Substitutions in a minibinder against Ureaplasma dihydrofolate reductase

The target is dihydrofolate reductase from Ureaplasma: MLKLIWCQTLNGGISKNNKLPWYIKEELDHFYKTTKNHKIIMGKNTFDSLDQKPLNNRTNIIFSSIMQTPEDESYFVTNDFQQVLNDAKKEDIFIIGGKELFDIFLAYADVLIVSVLKDYYDCDLYMKVDYNNFNLDKQDVYDNFIVNYYSNKKEK

The starting design is an 81-residue minibinder: MREERFEIELDDGTIAIANAKIKREKDGDGNPLWVVEAEVEFDDNGRGKRKQPLFLRFKKPQSDEKIKEYLKDLIEFIRLQ

This is the structural model for those sequences.
Amino acid sequence: MLKLIWCQTLNGGISKNNKLPWYIKEELDHFYKTTKNHKIIMGKNTFDSLDQKPLNNRTNIIFSSIMQTPEDESYFVTNDFQQVLNDAKKEDIFIIGGKELFDIFLAYADVLIVSVLKDYYDCDLYMKVDYNNFNLDKQDVYDNFIVNYYSNKKEK
Amino acid sequence: MREERFEIELDDGTIAIANAKIKREKDGDGNPLWVVEAEVEFDDNGRGKRKQPLFLRFKKPQSDEKIKEYLKDLIEFIRLQ
């Protein structure tokens, strides 16, 4: 399945100056546990925000037309949109950001996993999602955030 | 398992109705979960009445007051969508 996963403020904020304006250990643990041992796909700007350091215990894939896969294969690079969709039929693949990549893949998402923060954070980039095509299936409630799980209505 | 009917005042002064089943379960690792299965009905910002199933999973027991607060927060978040 193709899955999109992100963390946002109540009003949809996801970053400030290309960085997370929060640090919440339980949310990072949720993200790690959910994506562990899976393929993760991110844009170049998101990878740069990680100082180009691949995330441990996951297959790191950068969606870019200008980068190349390094010889040590510490991460992989692709620009093949259709191959991502085809691979998602065989295994769970997570789109982890940024906004441009979410916007590209949203129409094909099977599942959205959205952490909604309780506290206010100042942001300059916002997710704008039409949830009409999704069912809200369940919520995991934490002290400082709630994880909303959505499934696409198109899969009948 | 217990059943509750909650009346929840929303920010615009309208009342949401939640019919909730509150029960204890276990997660995939065998740790306790407190689960609220609720059907909520509310005015969707003048778009008419909306019924929304919610399935809240807590790692700690919650008072009815806290359950109502979380349900209100979720309903208000949904109404912004």

The site is a stretch of the target's beta sheet and its neighbouring loops. In the starting design, the binder's fourth strand runs alongside a target strand, with binder Phe55 and Arg57 making backbone hydrogen bonds to the segment from Gln139 to Val141. The binder's first helix lays Tyr70, Leu74 and Phe77 over a surface that includes target Val141, Ile146 and Val116. Every structure and binding effect described here is a computational prediction, with no measurement behind it. Each variant is built on, and compared with, the best design so far, which I call the current lead.

If Tyr70Met is made, the binder is predicted to bind the target worse. The tyrosine, on the binder's helix, rests against target Val141. Methionine keeps that contact and also reaches target Lys118, so the contacts alone don't explain the loss. The starting design remains the current lead.

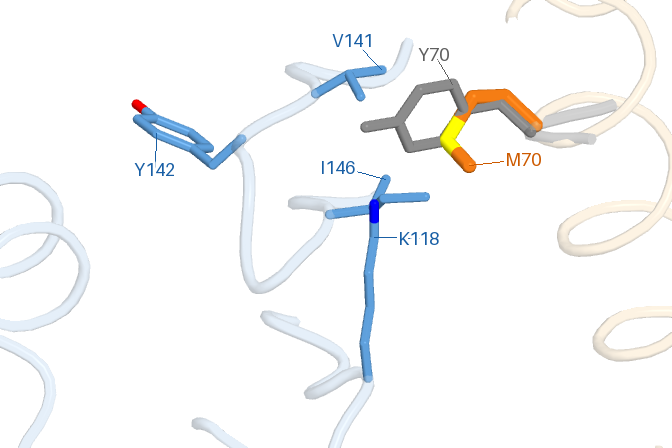
Tyr70Met, with the old side chain in gray, the new one in orange, and target Lys118, Val141, Tyr142 and Ile146 in blue. Each close-up shows one of several predicted models, with close polar atoms joined by dashes; the discussion ignores those that don't recur across predictions.

After Lys59Ala, the predicted affinity for the target is lower. Lys59 sits in the loop just after the binder's fourth strand and leans on target Tyr142, whereas alanine makes no lasting contact. Lysine's long hydrocarbon stem can lie against an aromatic ring, and a lone methyl group is probably too short to replace it. Lys59 stays.

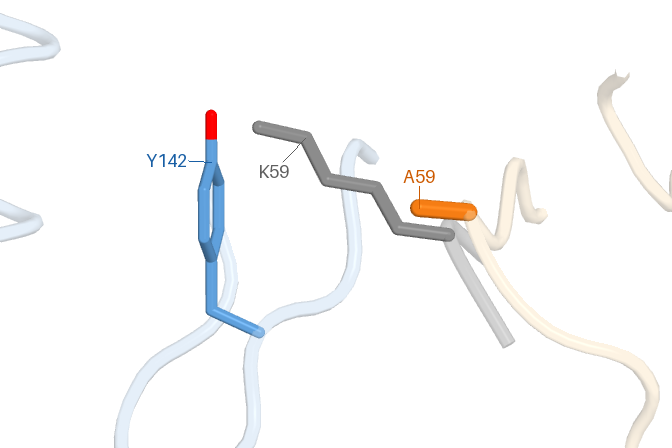
Lys59Ala beside target Tyr142.

Model output for Lys60Arg: essentially unaltered binding to the target. In the same binder loop, Lys60 only grazes target Asp143, while arginine forms a salt bridge with it. That looks like a gain, but a surface charge pair may do little more than repay the cost of shedding water and fixing a flexible side chain. The substitution is not kept.

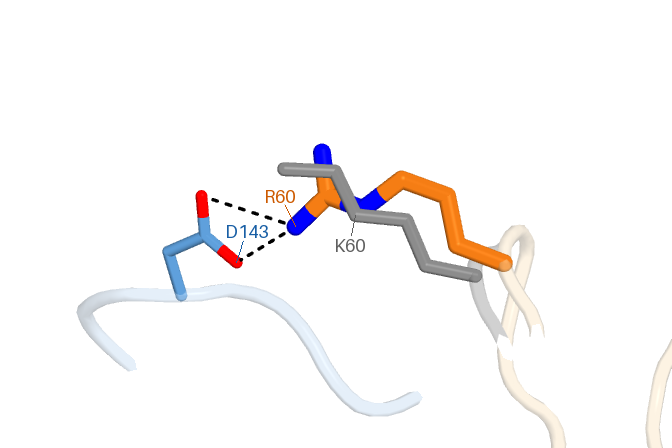
Lys60Arg beside target Asp143.

Here's my read on the prediction for Lys60Gln: probably no real difference in affinity. Glutamine removes the positive charge and gives up even the faint contact with target Asp143. Since neither strengthening nor removing that interaction matters, I infer that position 60 contributes little. The current lead is unchanged.

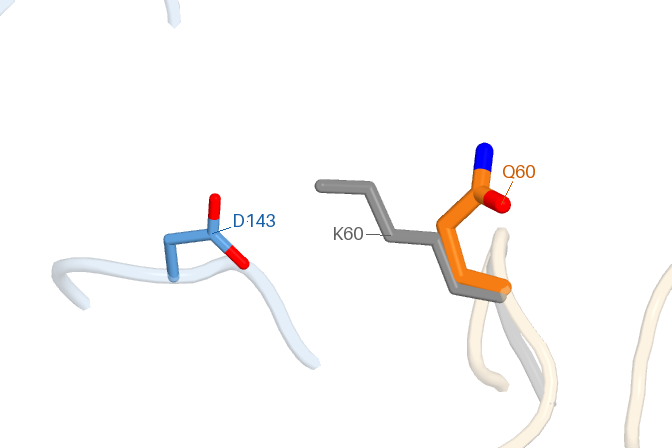
Lys60Gln beside target Asp143.

If Tyr70Asn is made, the binder is expected to bind the target much better. Asparagine still touches target Val141, as the tyrosine does, and adds a hydrogen bond to target Lys118. Its amide oxygen is a natural acceptor for a lysine ammonium group. Methionine also reaches Lys118, but only through nonpolar contact, which suggests that a polar partner for this lysine is what pays. This variant becomes the current lead.

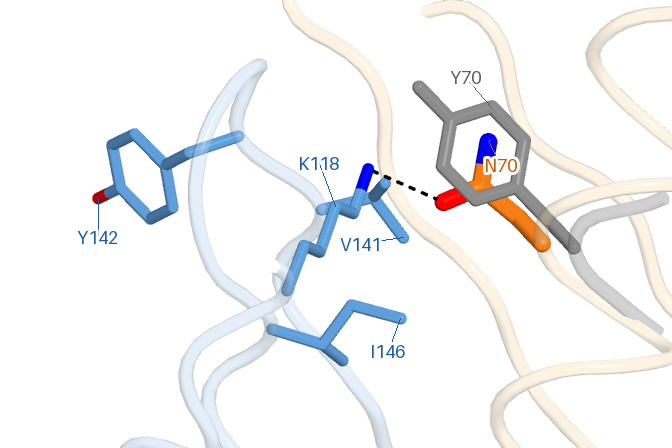
Tyr70Asn among target Lys118, Val141, Tyr142 and Ile146.

After Phe55Ser, the computed affinity is much lower. Phe55, on the binder's fourth strand, lies against target Lys138 and hydrogen bonds through its backbone to Gln139. With serine, the binder cannot be placed reliably on the target, so there are no new contacts to interpret. Serine has the same backbone groups, so my inference is that the ring supports the strand pairing, perhaps by shielding it or steadying the binder's own strand. Phe55 is retained.

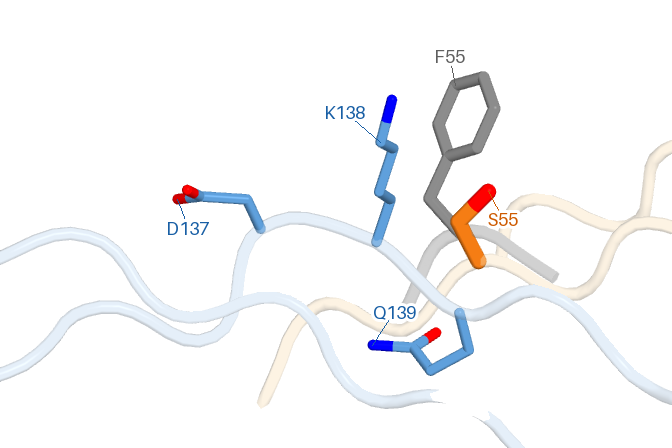
Phe55Ser, with the variant laid onto the earlier design's pose, near target Asp137, Lys138 and Gln139.

Model output for Phe77Tyr: improved binding to the target. In the current lead, this helix phenylalanine contacts target Leu10 and Val116. Tyrosine keeps Val116, trades Leu10 for Asn148 and Tyr150, and hydrogen bonds to Tyr150. This patch mixes nonpolar and polar groups, and probably rewards a side chain able to engage both. Elsewhere, binder Leu80 picks up target Asn11, while binder Lys59 leaves Tyr142, so that loop contact is apparently not indispensable. Tyr77 is carried forward with Asn70.

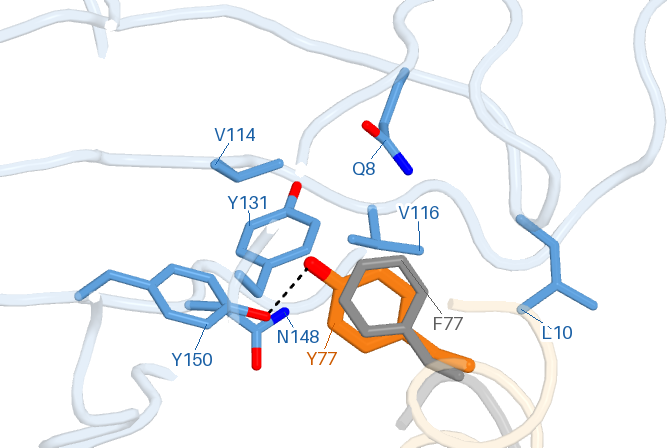
Phe77Tyr with surrounding target residues, including Leu10, Val116, Asn148 and Tyr150.

My read on Gln81Lys, as modelled, is a large loss in affinity. The binder's last residue rests on target Tyr131 and hydrogen bonds to Tyr150, and lysine keeps only the Tyr131 contact. Binder Tyr77 also lets go of target Asn148 and Tyr150, instead touching Leu10 and hydrogen bonding to Gln8. Binder Lys59 regains target Tyr142 without rescuing the variant. The likely cost is the disrupted hydrogen bonding around Tyr150, and Gln81 stays.

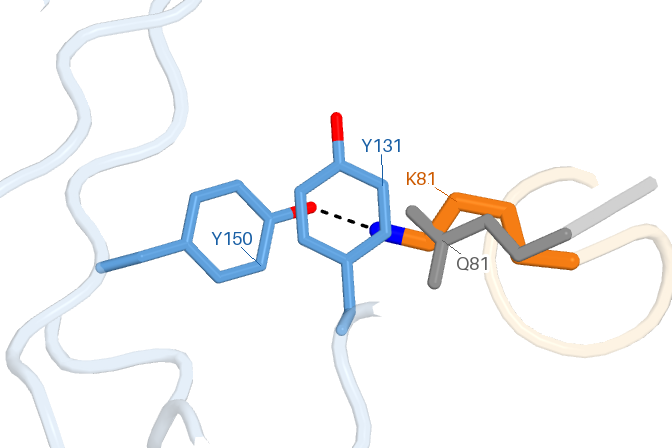
Gln81Lys next to target Tyr131 and Tyr150.

If Leu80Ile is made, the binder is predicted to bind less well. Near the end of the helix, leucine touches target Leu10 and Asn11, while isoleucine reaches only Leu10. Binder Tyr77 again swaps target Asn148 and Tyr150 for Gln8 and Leu10. Isoleucine has the same atoms as leucine but branches closer to the backbone, which may both shorten its reach and disturb its neighbour a turn away. The current lead keeps Leu80.

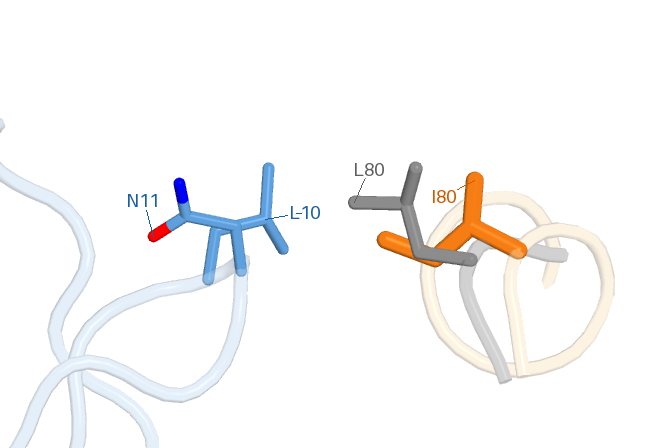
Leu80Ile next to target Leu10 and Asn11.

After Asp73Ile, the predicted affinity is higher. The helix aspartate makes only glancing contact with target Leu10, Lys118 and Ile146, whereas isoleucine settles against Lys118 and Ile146. An acid near a lysine sounds useful, but this one forms no salt bridge, and a nonpolar side chain plausibly suits Ile146 and the lysine's stem better. Binder Leu56 also gains contact with target Gln139, and binder Lys59 is no longer near the like charge of target Lys33. Ile73 joins Asn70 and Tyr77 in the current lead.

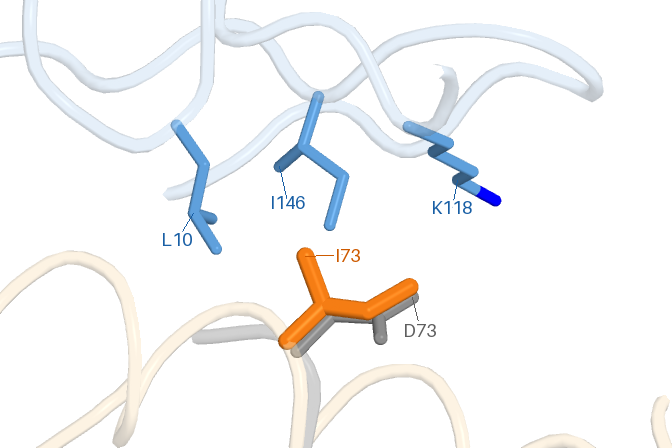
Asp73Ile among target Leu10, Lys118 and Ile146.

Model output for Ile78Met: about the same binding to the target. Ile78, on the binder's helix, sits against target Leu136, and the more flexible methionine hardly reaches it. Weakening this contact has no evident cost, which suggests it is peripheral. Ile78 remains.

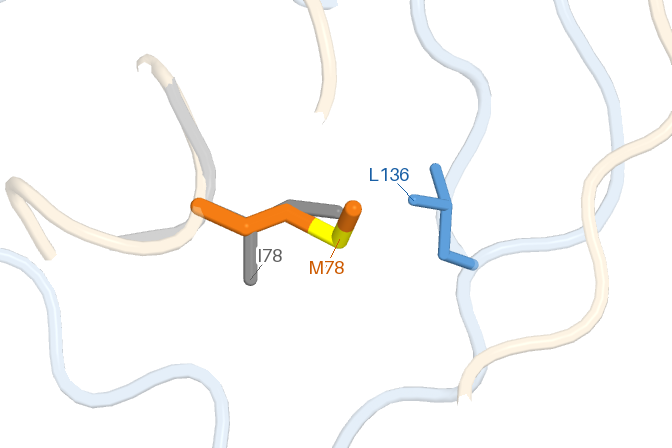
Ile78Met beside target Leu136.

Here's my read on the prediction for Leu74Asn: probably a loss in affinity. This helix leucine lies against target Gln139 and Ile146. Asparagine hydrogen bonds to Gln139 but loses Ile146, while binder Asn70 also parts from Ile146 and binder Ile78 from target Leu136. The new hydrogen bond seems a poor exchange for that nonpolar packing, and the variant is dropped.

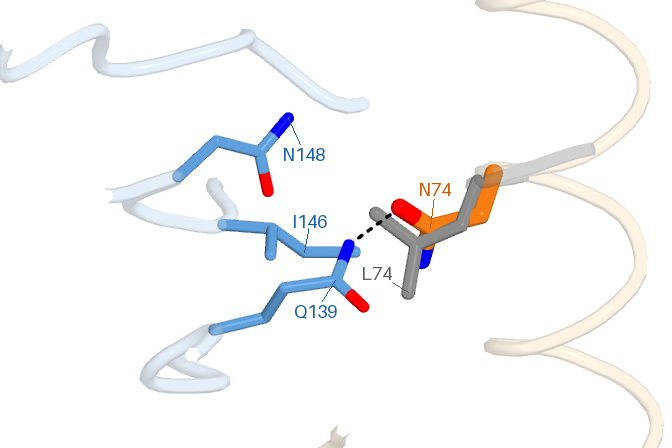
Leu74Asn among target Gln139, Ile146 and Asn148.

If Phe58Leu is made, the binder is expected to bind about equally well. Both side chains, on the binder's fourth strand, contact target Val141. A medium-sized hydrophobic group appears sufficient here, with no particular need for an aromatic ring. Phe58 stays in the current lead.

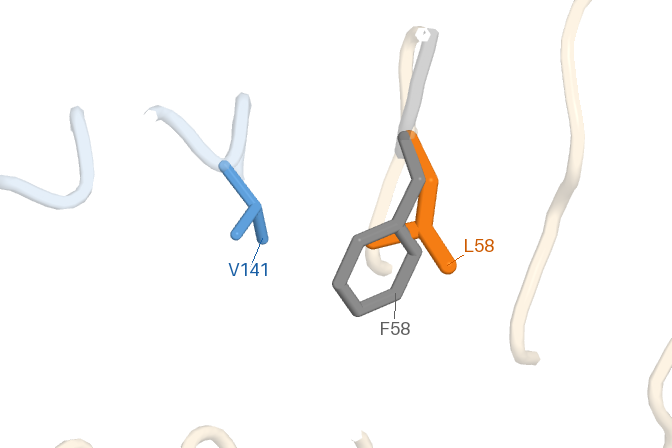
Phe58Leu beside target Val141.

After Leu56Arg, the modelled affinity is far lower. Leu56 projects from the pairing strand onto target Gln139 and Val141, and the arginine variant yields no trustworthy bound arrangement. A long, charged side chain is probably hard to accommodate against the valine, where it would have to give up water, though there are no new contacts to confirm that. Leu56 is kept.

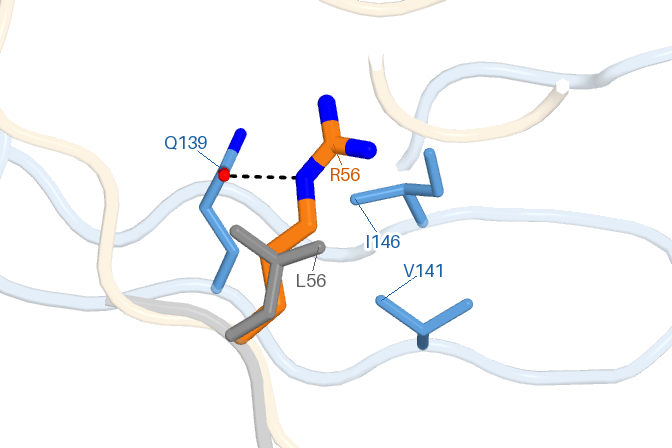
Leu56Arg near target Gln139, Val141 and Ile146.

Model output for Ile78Leu: no appreciable change in binding. Leucine replaces isoleucine's firm contact with target Leu136 by light touches on Leu136 and Tyr150, and binder Tyr77 gains target Leu10. As with methionine, close packing at position 78 looks optional. The current lead is unchanged.

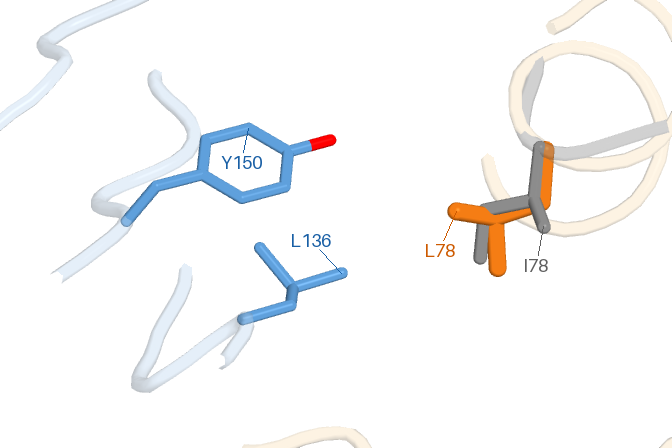
Ile78Leu next to target Leu136 and Tyr150.

My read on Tyr77Asn is that it probably makes no real difference to predicted affinity. Asparagine keeps the contact with target Val116 and loses Tyr150, hydrogen bonding instead to Asn148 and the backbone of Leu10. Binder Ile78 comes away from target Leu136. That a much smaller residue matches tyrosine suggests that touching Val116 while finding polar partners matters more than bulk. With no gain, Tyr77 stays.

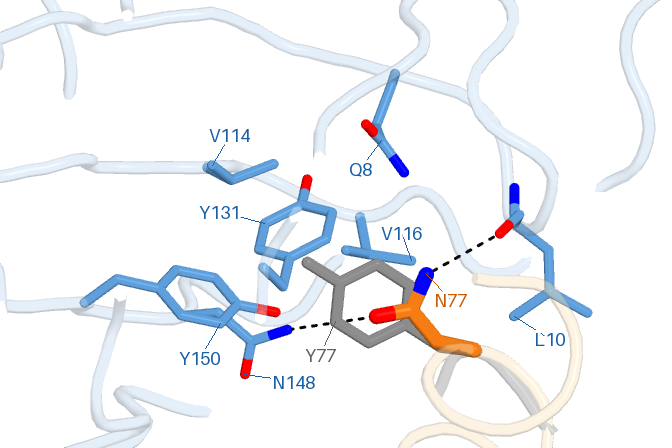
Tyr77Asn with surrounding target residues, including Leu10, Val116, Asn148 and Tyr150.

If Leu80Tyr is made, the binder is predicted to bind about as well as before. Tyrosine covers target Leu10 and Asn11 just as leucine does, and binder Glu76 gains a contact with Leu10. Set beside the isoleucine variant, this suggests there is room for a larger residue, provided it reaches Asn11 and leaves binder Tyr77 undisturbed. Leu80 is retained.

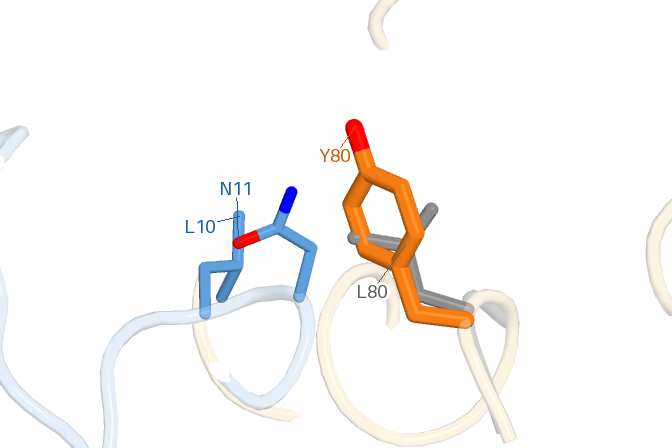
Leu80Tyr next to target Leu10 and Asn11.

After Leu74Phe, the computed affinity is much lower. The ring keeps target Gln139 and reaches Leu136 and Asn148, but loses Ile146. The effects spread: binder Phe55, Asn70 and Tyr77 lose their respective contacts with target Lys138, Ile146 and Asn148, although Tyr77 gains Leu10 and a hydrogen bond to target Tyr131. Phenylalanine is probably too bulky for the helix to sit as before. Both substitutions at this position give up Ile146, which points to that contact as an important one. This variant is dropped too.

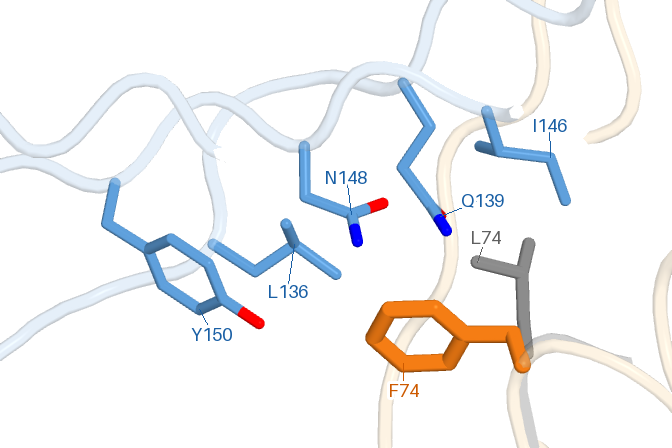
Leu74Phe among target Leu136, Gln139, Ile146, Asn148 and Tyr150.

The best design overall is Tyr70Asn/Asp73Ile/Phe77Tyr, which has a confidently modelled interface and is predicted to bind far better than the start. Its sequence is: MREERFEIELDDGTIAIANAKIKREKDGDGNPLWVVEAEVEFDDNGRGKRKQPLFLRFKKPQSDEKIKENLKILIEYIRLQ

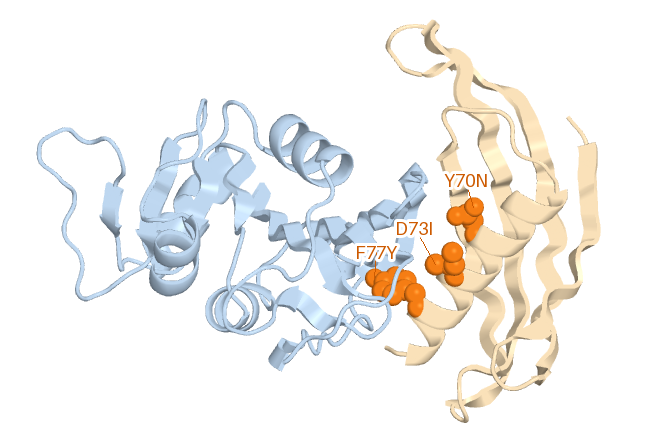
The whole final complex, with the target in pale blue, the binder in pale orange, and the Tyr70Asn/Asp73Ile/Phe77Tyr side chains as orange spheres.

For this target, the predictions favor a binder that pairs a strand with the Gln139 to Val141 segment and lays a helix across the adjoining sheet. On the binder's strand, they favor Phe55 against target Lys138 and Leu56 against Gln139 and Val141, with either phenylalanine or leucine at 58. Binder Arg57 supplies backbone pairing and a salt bridge to target Asp140, though no variant tests its side chain. In the following loop, lysine does better than alanine at 59 in the starting design, and position 60 is tolerant.

On the helix, the predictions favor a small hydrogen-bonding residue at 70 for target Lys118, and aliphatic side chains over target Ile146, namely isoleucine at 73 and leucine at 74. Position 77 does best touching target Val116 while making a hydrogen bond, which tyrosine and asparagine both manage. Position 78 accepts several nonpolar residues, leucine or tyrosine at 80 covers target Leu10 and Asn11, and glutamine at 81 partners target Tyr150. The choices to avoid are serine at 55, positive charge at 56 or 81, methionine at 70, a polar or oversized residue at 74, and beta-branched isoleucine at 80.